# Fitting a minibinder to a glutaredoxin

The surface this binder covers lies around the Cys-Pro-Tyr-Cys motif of a glutaredoxin from Negativicutes. The motif sits where a loop runs into a helix, and neighbouring loops add tyrosines, histidines, acidic residues and stretches of backbone. The binder is a helical protein of 86 residues.

Target sequence: MKNIKIFILHGCPYCHNAMKAWKELTAQEAYQGMTAEWIYEDEHPESAKGFDHYYCPSIFVDETKVYEAHPGDSYEVTAEKVREALNLAR

Starting binder: GSEEERRREAERRKLTEEEIREIREKLYEAAIGRELSEEELEDIRLNVAAQIMDKYGLPPVYSIFRQIMRIAREEFEFIRRLRRLQ

Structure prediction before any mutation:
Amino acid sequence: MKNIKIFILHGCPYCHNAMKAWKELTAQEAYQGMTAEWIYEDEHPESAKGFDHYYCPSIFVDETKVYEAHPGDSYEVTAEKVREALNLAR
Amino acid sequence: GSEEERRREAERRKLTEEEIREIREKLYEAAIGRELSEEELEDIRLNVAAQIMDKYGLPPVYSIFRQIMRIAREEFEFIRRLRRLQ
């Protein structure tokens, strides 16, 4: 199983969408037991070294960026990208 | 890298008076006259943040979230004071 890293920030509504999507998706049997490293970048900026991105949430599978949030991204867009990361990592 | 530099530039973006006014208005409309838990207040704040960021194309960076969190803290305190004056 590949590693999933998700960079987030406090107070970020798009990060909240990613957290909600993760919870809903990993409740499904297909993704049961899968985990991610959730990194609060505002508290741990050094942890983002080597993971080039502009915005949060940013989702990496190993070192490959799967998703980077943009203004206007819906919950559904974010949820599909979280699913994509889960599929790539399993 | 160059993406880190772009994020640092986005982190300098300050909310305009129009954006601040609209944030306060939306928070007030959602919270006034209601007795709300901390979880409900957080939901309101996050929903308003998403709406304003989408409308004005604000970057999803900590500086923007921090500014909105501060405005929300001030607005919810103002609403609490209004309830105590009733």

Every structure here is computed, and each verdict on binding comes from those models rather than from measurement. Each variant is built on and compared with the parent sequence, meaning the best design so far. The starting binder has no reliable placement on the target, so its residues begin without known partners.

## The binder's loops and flanking helices

Gly57Tyr puts a large aromatic ring in place of a glycine in the loop between binder helices 3 and 4. Compared with the parent sequence, this binder shows essentially no change in predicted affinity. Tyr57 finds no consistent partner on the target, which may be why the extra bulk achieves little. Gly57 stays.

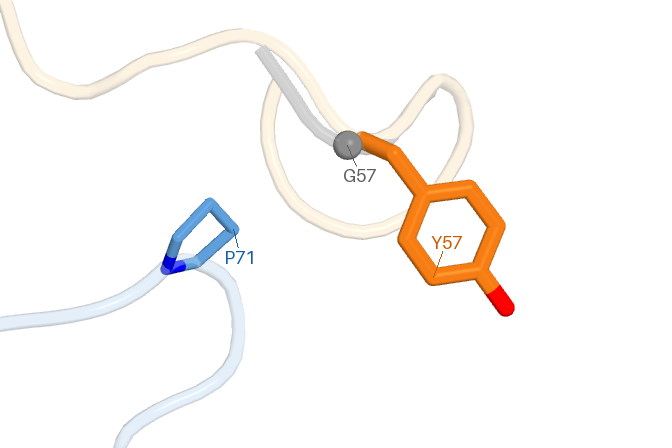
Gly57Tyr near target Pro71, with the old side chain gray, the new one orange and the target's residues blue. Only one of the repeated predictions is pictured each time, with dashes for its possible hydrogen bonds; a bond that most other predictions lack is treated as absent in the text.

Met69Gln exchanges a nonpolar side chain in binder helix 4 for an amide of similar size. The variant is predicted to lose affinity and is set aside. Its position on the target remains uncertain, so no particular contact can be blamed.

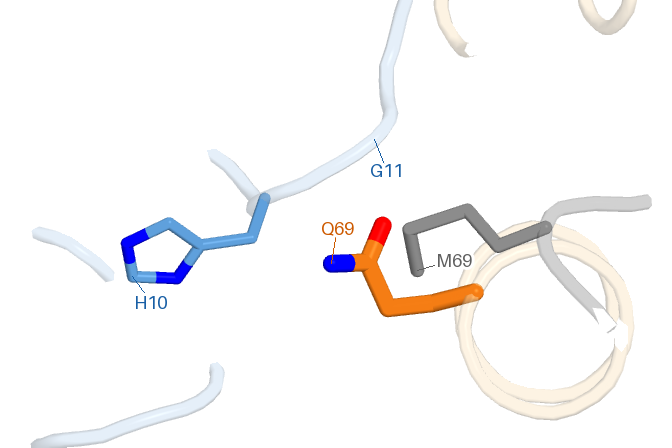
Met69Gln beside target His10 and Gly11.

Leu36Pro restricts the backbone of an earlier binder loop. This binder is a predicted hit comparable to the parent sequence. It still has no dependable pose, and the proline is not kept.

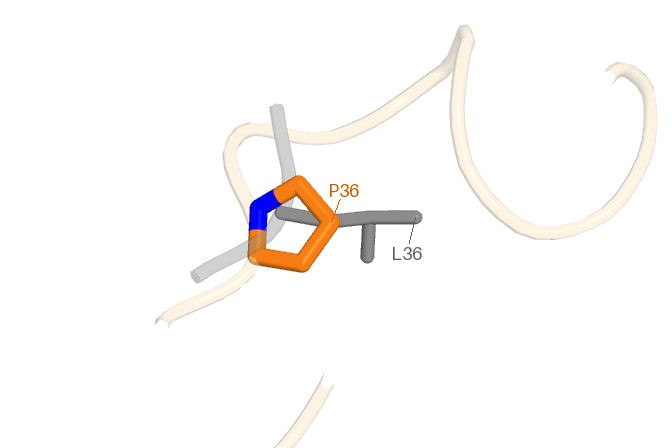
Leu36Pro, with no target residue close enough to be drawn.

Glu3Val/Ala49Gln removes a negative charge from binder helix 1 and adds a polar side chain to helix 3. The mutant should, by prediction, bind about as the parent sequence does. With the complex still unsettled, we learn little about either position, and neither change is adopted.

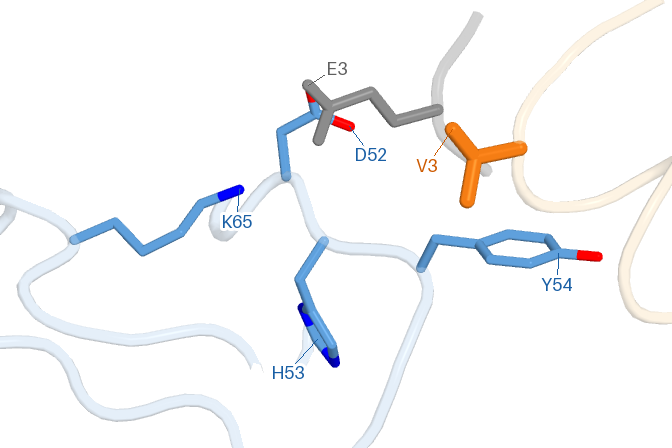
Glu3Val with target Asp52, His53, Tyr54 and Lys65.

Leu58Phe replaces a branched side chain with a ring in the loop before binder helix 4. With this change, modelled affinity falls. There are no trustworthy contacts to explain the drop, and Leu58 is retained.

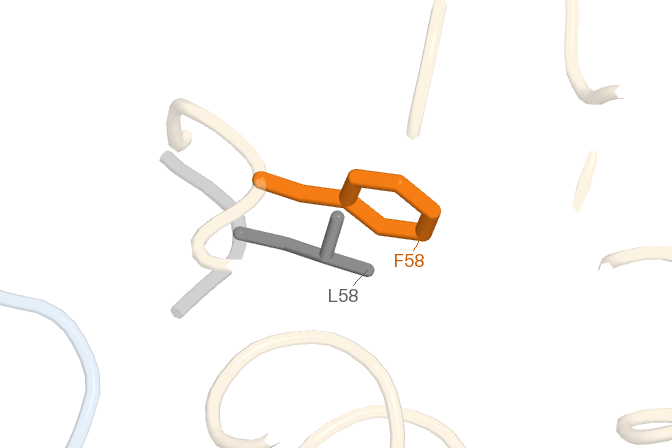
Leu58Phe, with no target residue within drawing range.

Pro59Val frees the backbone at the next loop position while keeping it nonpolar. Relative to the parent sequence, the binder shows no real change in computed affinity. Its placement is still unresolved, and Pro59 remains.

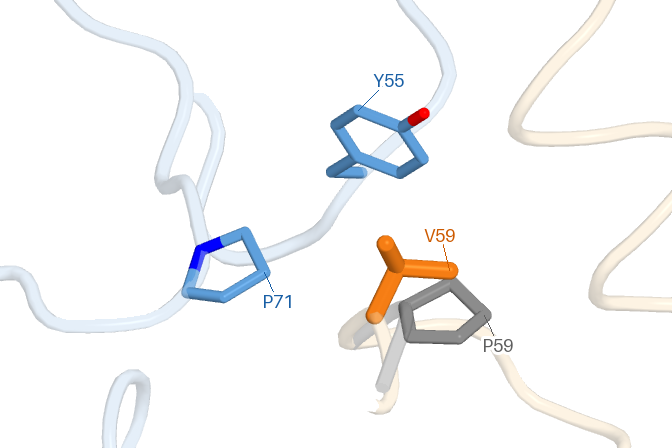
Pro59Val near target Tyr55 and Pro71.

Pro60Lys brings a long, positively charged side chain into the same loop. The variant is expected to lose affinity and is discarded. Once more, the model is too uncertain to supply a structural reason.

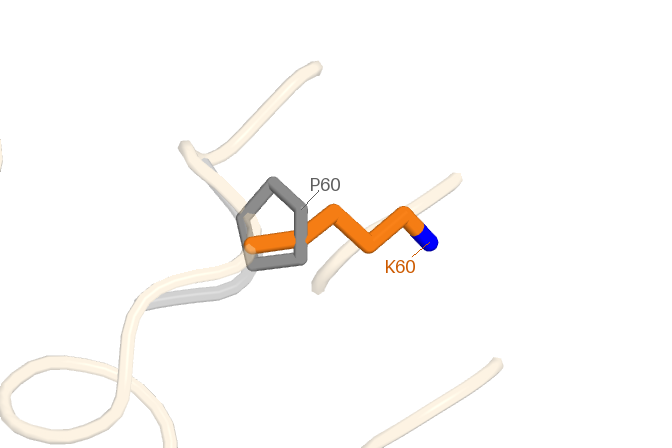
Pro60Lys, with the old binder laid onto the new pose and no target residue near enough to draw.

Arg6Lys/Gly57Pro swaps one basic residue for another in binder helix 1 and stiffens the loop at its glycine. This binder is a weaker predicted hit than the parent sequence. No clear pose emerges, the effects of the changes cannot be separated, and both are dropped.

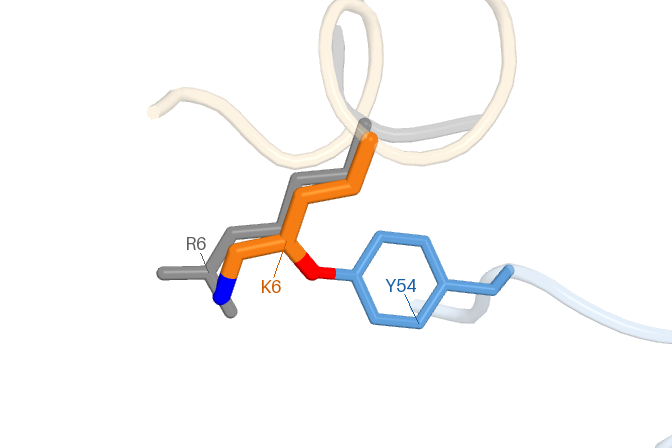
Arg6Lys beside target Tyr54.

Phe65Met trades a rigid ring in binder helix 4 for a slimmer, flexible nonpolar chain. The mutant is predicted to bind far more avidly and becomes the parent sequence. There is now a defined interface, in which Met65 rests against target Leu9, Gly11 and Cys12, at the entrance to the motif. Glycine has no side chain, so a partner here meets the backbone directly. Methionine can plausibly bend to follow that contour more comfortably than phenylalanine.

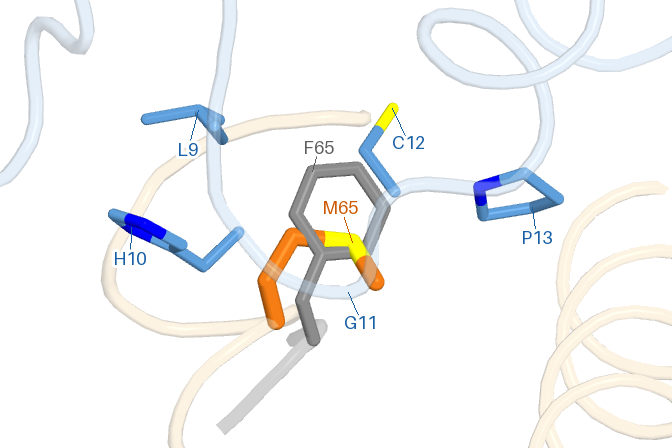
Phe65Met with target Leu9, His10, Gly11, Cys12 and Pro13.

## The target's Tyr54–Cys56 loop

Ala10Leu enlarges a residue of binder helix 1 that only grazes target Tyr55. With this change, predicted affinity rises, and Leu10 joins the parent sequence. The leucine lies against both Tyr54 and Tyr55, and binder Arg6 gains a hydrogen bond to Tyr55. Tyrosine rings offer broad faces for nonpolar packing, so the likely benefit is that leucine covers surface that alanine is too short to reach.

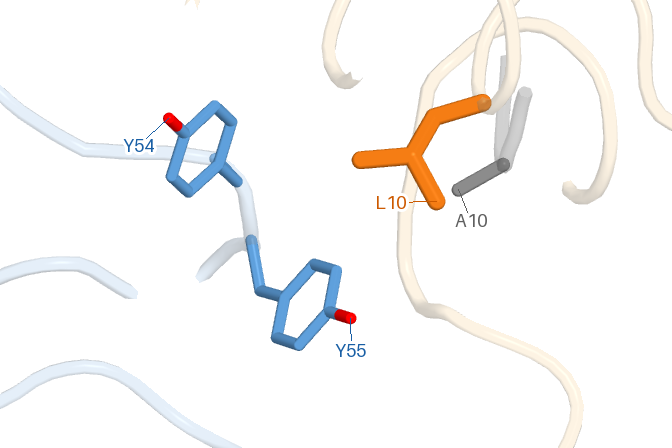
Ala10Leu against target Tyr54 and Tyr55.

Pro60Leu alters a binder loop residue that now nestles among target Tyr14, Tyr55, Cys56 and Pro71, with a backbone-to-backbone hydrogen bond to Cys56. Against the parent sequence, this binder shows about the same predicted affinity, so Pro60 stays for the next variant.

Leucine preserves those interactions and also reaches target Ala69 and His70. Elsewhere, binder Arg45 takes over from Leu46 against target Gly11, while the hydrogen bonds from binder Arg6 to Tyr55 and from binder Asp54 to Tyr14 disappear. The gains and losses may simply cancel: touching more residues need not make a better interface.

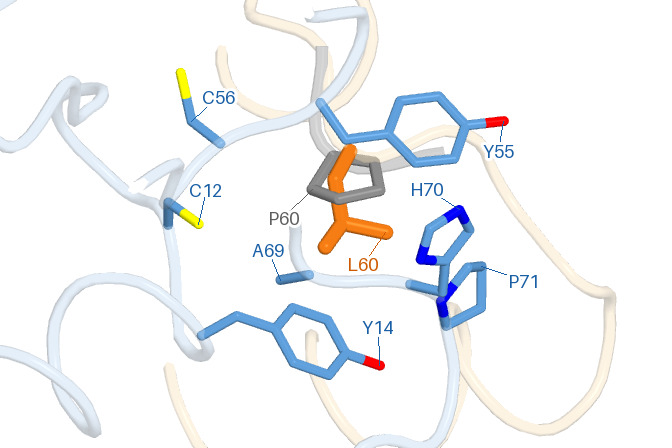
Pro60Leu among target Tyr14, Tyr55, Cys56, Ala69, His70 and Pro71.

## Around the Cys-Pro-Tyr-Cys motif

Leu46Lys places a charge in binder helix 3, where leucine covers target Gly11, Pro13 and His16. The variant is predicted to lose a great deal of affinity and is rejected. Lys46 still touches His16 and forms a hydrogen bond to it, but it leaves Gly11 and Pro13. Binder Met65 picks up Pro13, while Met69 loses Gly11 and Arg6 loses its bond to Tyr55. The probable lesson is that a hydrogen bond, which water could equally provide, is poor payment for lost nonpolar cover over the motif.

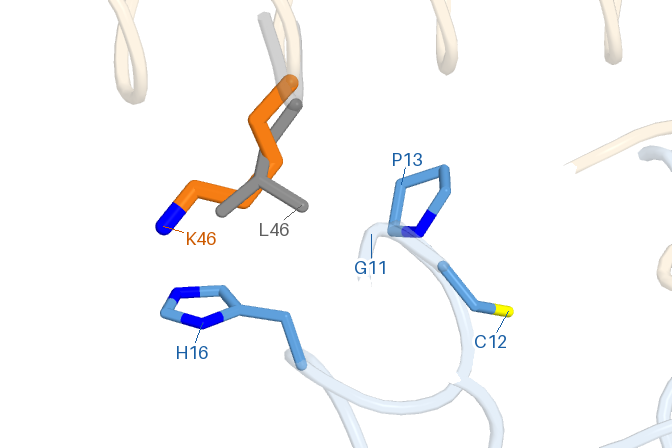
Leu46Lys with target Gly11, Cys12, Pro13 and His16.

Pro60Asn/Met65Phe changes both the binder proline bonded to target Cys56 and the methionine lying on Leu9, Gly11 and Cys12. This binder is a far weaker predicted hit, and the parent sequence stands.

Asn60 keeps Tyr14 and Pro71, touches His70 and bonds to the backbone of Ala69, but gives up Tyr55 and Cys56, including the backbone hydrogen bond. Binder helix 1 also rearranges its contacts along target Asp52 to Tyr55. Phe65 touches the same residues as methionine, plus Pro13, so its contacts alone reveal no defect. Losing the hold on Cys56 is a plausible cost, as is undoing the earlier gain at position 65, but this variant cannot apportion the damage.

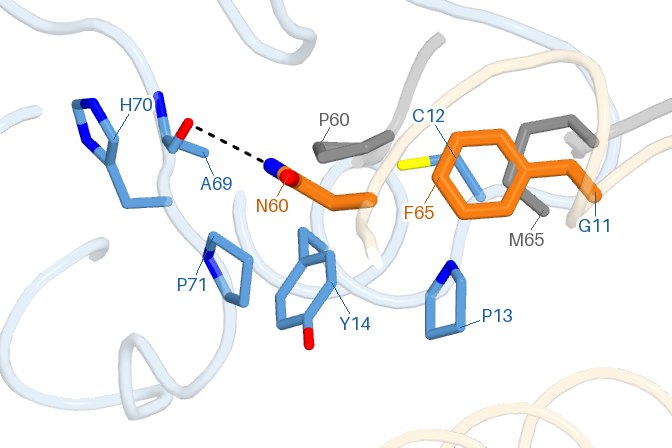
Pro60Asn/Met65Phe with target Gly11 to Tyr14 and Ala69 to Pro71.

Ala49Lys/Asp54Gly acts on binder helix 3, where Ala49 touches target Pro13, and Asp54 lies against Gly72 and forms hydrogen bonds to its backbone and to Tyr14. The mutant is expected to bind less avidly and is not carried forward.

Lys49 keeps Pro13 and adds a hydrogen bond to the backbone of Gly11, but Gly54 merely brushes Tyr14, Pro71 and Gly72. Binder Leu46 and Met65 both lose Gly11, with Met65 gaining Pro13, and the bond from Arg6 to Tyr55 goes. Lysine may crowd its neighbours off the motif, while glycine removes interactions and tends to destabilize helices. Either could account for the result.

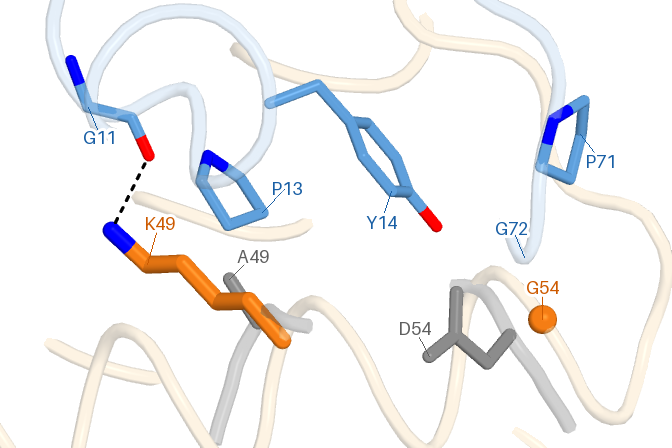
Ala49Lys/Asp54Gly with target Gly11, Pro13, Tyr14, Pro71 and Gly72.

## The flanks and the Cys56 pocket

Gly57Val/Tyr62Trp enlarges a binder loop residue that skims target Pro71 and a helix 4 residue that leans on target Asp42. With these changes, computed affinity stays about where it was, and neither is kept. Val57 now makes proper contact with Pro71, and Trp62 adds Leu9 while keeping Asp42. These positions seem to have room for larger groups without clearly rewarding them.

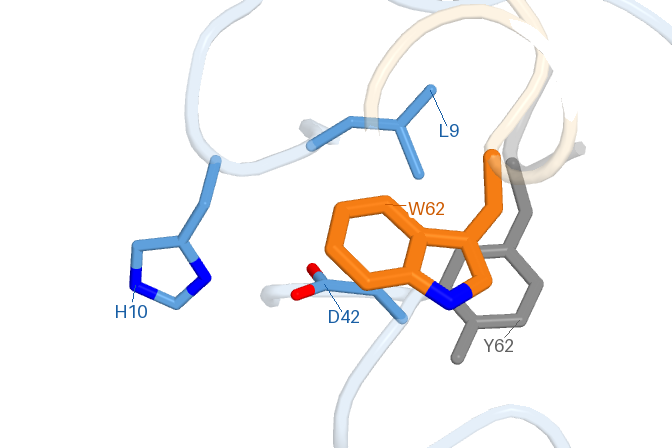
Tyr62Trp with target Leu9, His10 and Asp42.

Glu3Val/Pro60Leu combines changes we have met separately. Binder Glu3 touches target Tyr54 but sits close to the like charge of Asp52, and Pro60 occupies the pocket beside Cys56. Compared with the parent sequence, this binder shows a gain in predicted affinity, and both changes are carried forward.

Val3 keeps the Tyr54 contact without the charge, and binder Arg7, already bonded to the backbone of target His53, gains a hydrogen bond to that of Phe51. Leu60 again extends to Ala69 and His70, with the same exchanges at Arg6, Arg45, Leu46 and Asp54 as before. Since Pro60Leu alone makes little difference in this same parent sequence, Glu3Val appears to tip the balance, alone or together with the leucine, probably by relieving repulsion. Its earlier appearance, alongside Ala49Gln, came when there was no settled interface to improve.

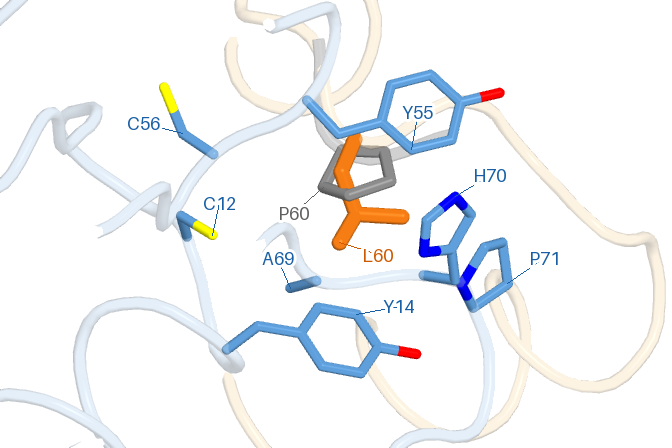
Pro60Leu with target Cys12, Tyr14, Tyr55, Cys56 and Ala69 to Pro71.

Arg7Phe/Ala50Ile replaces the binder arginine bonded to the backbone of target Phe51 and His53, along with a helix 3 alanine that sits against Pro13. The variant is predicted to lose much of its affinity and is discarded. The model no longer places the binder reliably. Phenylalanine cannot donate arginine's hydrogen bonds, and isoleucine may be too bulky for the space by Pro13, but neither explanation is tested on its own.

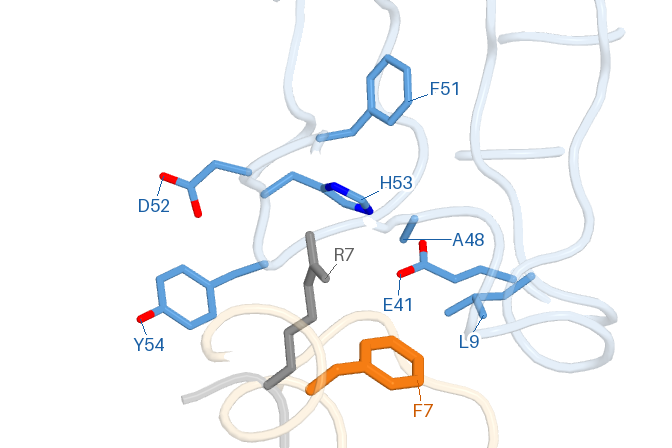
Arg7Phe with target Phe51, Asp52, His53 and Tyr54 among the surrounding residues.

Asp54Glu lengthens an acidic residue of binder helix 3, which in this parent sequence simply lies against target Gly72. This binder is a comparable predicted hit, so Asp54 stays. Glu54 makes the same contact and finds no new partner, suggesting that the exact reach of the acid matters little.

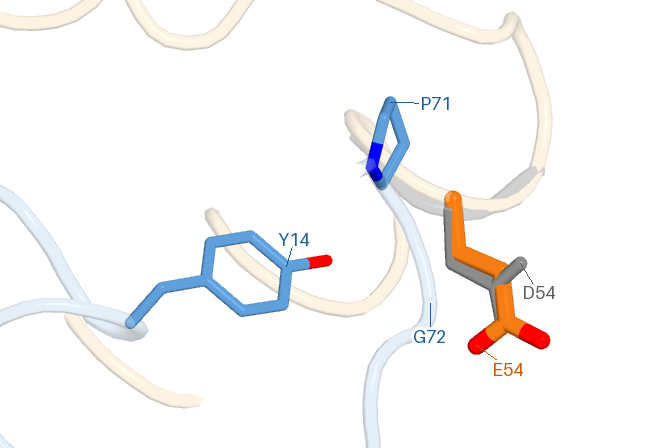
Asp54Glu near target Tyr14, Pro71 and Gly72.

Leu60Lys puts a charge on the binder residue surrounded by target Tyr14, Tyr55, Cys56, Ala69, His70 and Pro71, where its backbone bonds to Cys56. The mutant is expected to bind far less avidly, and Leu60 is retained. No credible pose survives. Lysine probably pays heavily for shedding water in this largely nonpolar pocket, a reading consistent with the earlier Pro60Lys result and with the tolerance of both proline and leucine.

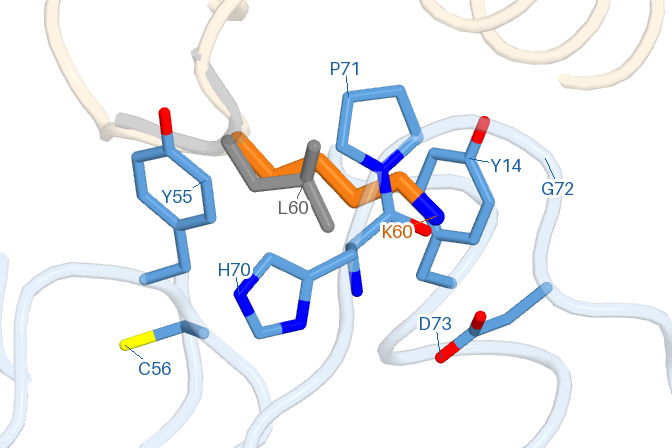
Leu60Lys laid onto the earlier design's pose, with target Tyr14, Tyr55, Cys56 and His70 to Asp73.

## What the target asks of a binder

The best design overall carries Glu3Val/Ala10Leu/Pro60Leu/Phe65Met. It has a confidently modelled interface and far better predicted binding than the starting binder.

Final binder: GSVEERRRELERRKLTEEEIREIREKLYEAAIGRELSEEELEDIRLNVAAQIMDKYGLPLVYSIMRQIMRIAREEFEFIRRLRRLQ

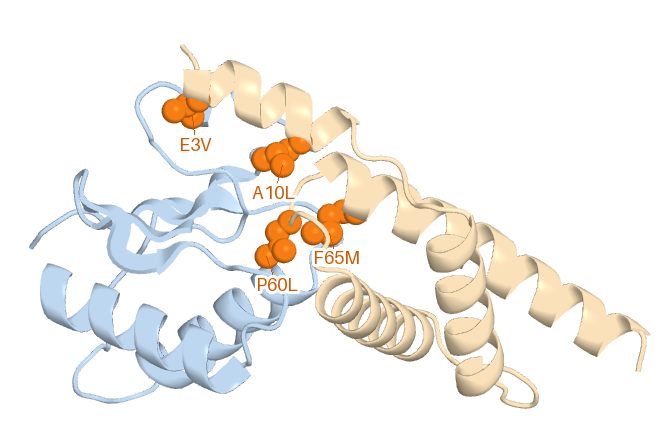
The whole final complex, with the target pale blue, the binder pale orange and the side chains that differ from the start as orange spheres.

The predictions favor close nonpolar cover over the target's motif. Flexible methionine at binder position 65 suits Leu9, Gly11 and Cys12, and leucine at 46 suits Pro13 and His16. Binder Arg45, Ala49, Ala50, Met53 and Met69 complete this patch, although their individual contributions are not established. In the adjoining pocket, the models favor leucine or proline at binder position 60, with its backbone hydrogen-bonded to target Cys56.

Along binder helix 1, they favor leucine at 10 against target Tyr54 and Tyr55, and an uncharged residue such as valine at 3 near Asp52. Arg7 ties this helix to the target's backbone and is probably worth preserving. Binder positions 57 and 62 accept larger side chains, and 54 accepts either acid, with little predicted benefit.

The predictions argue against lysine at binder positions 46 and 60, phenylalanine at 65, and an acid facing target Asp52. More tentatively, because the evidence comes from paired changes, they discourage asparagine at 60, glycine at 54, phenylalanine at 7, and larger side chains at 49 and 50, where the binder closes over target Pro13.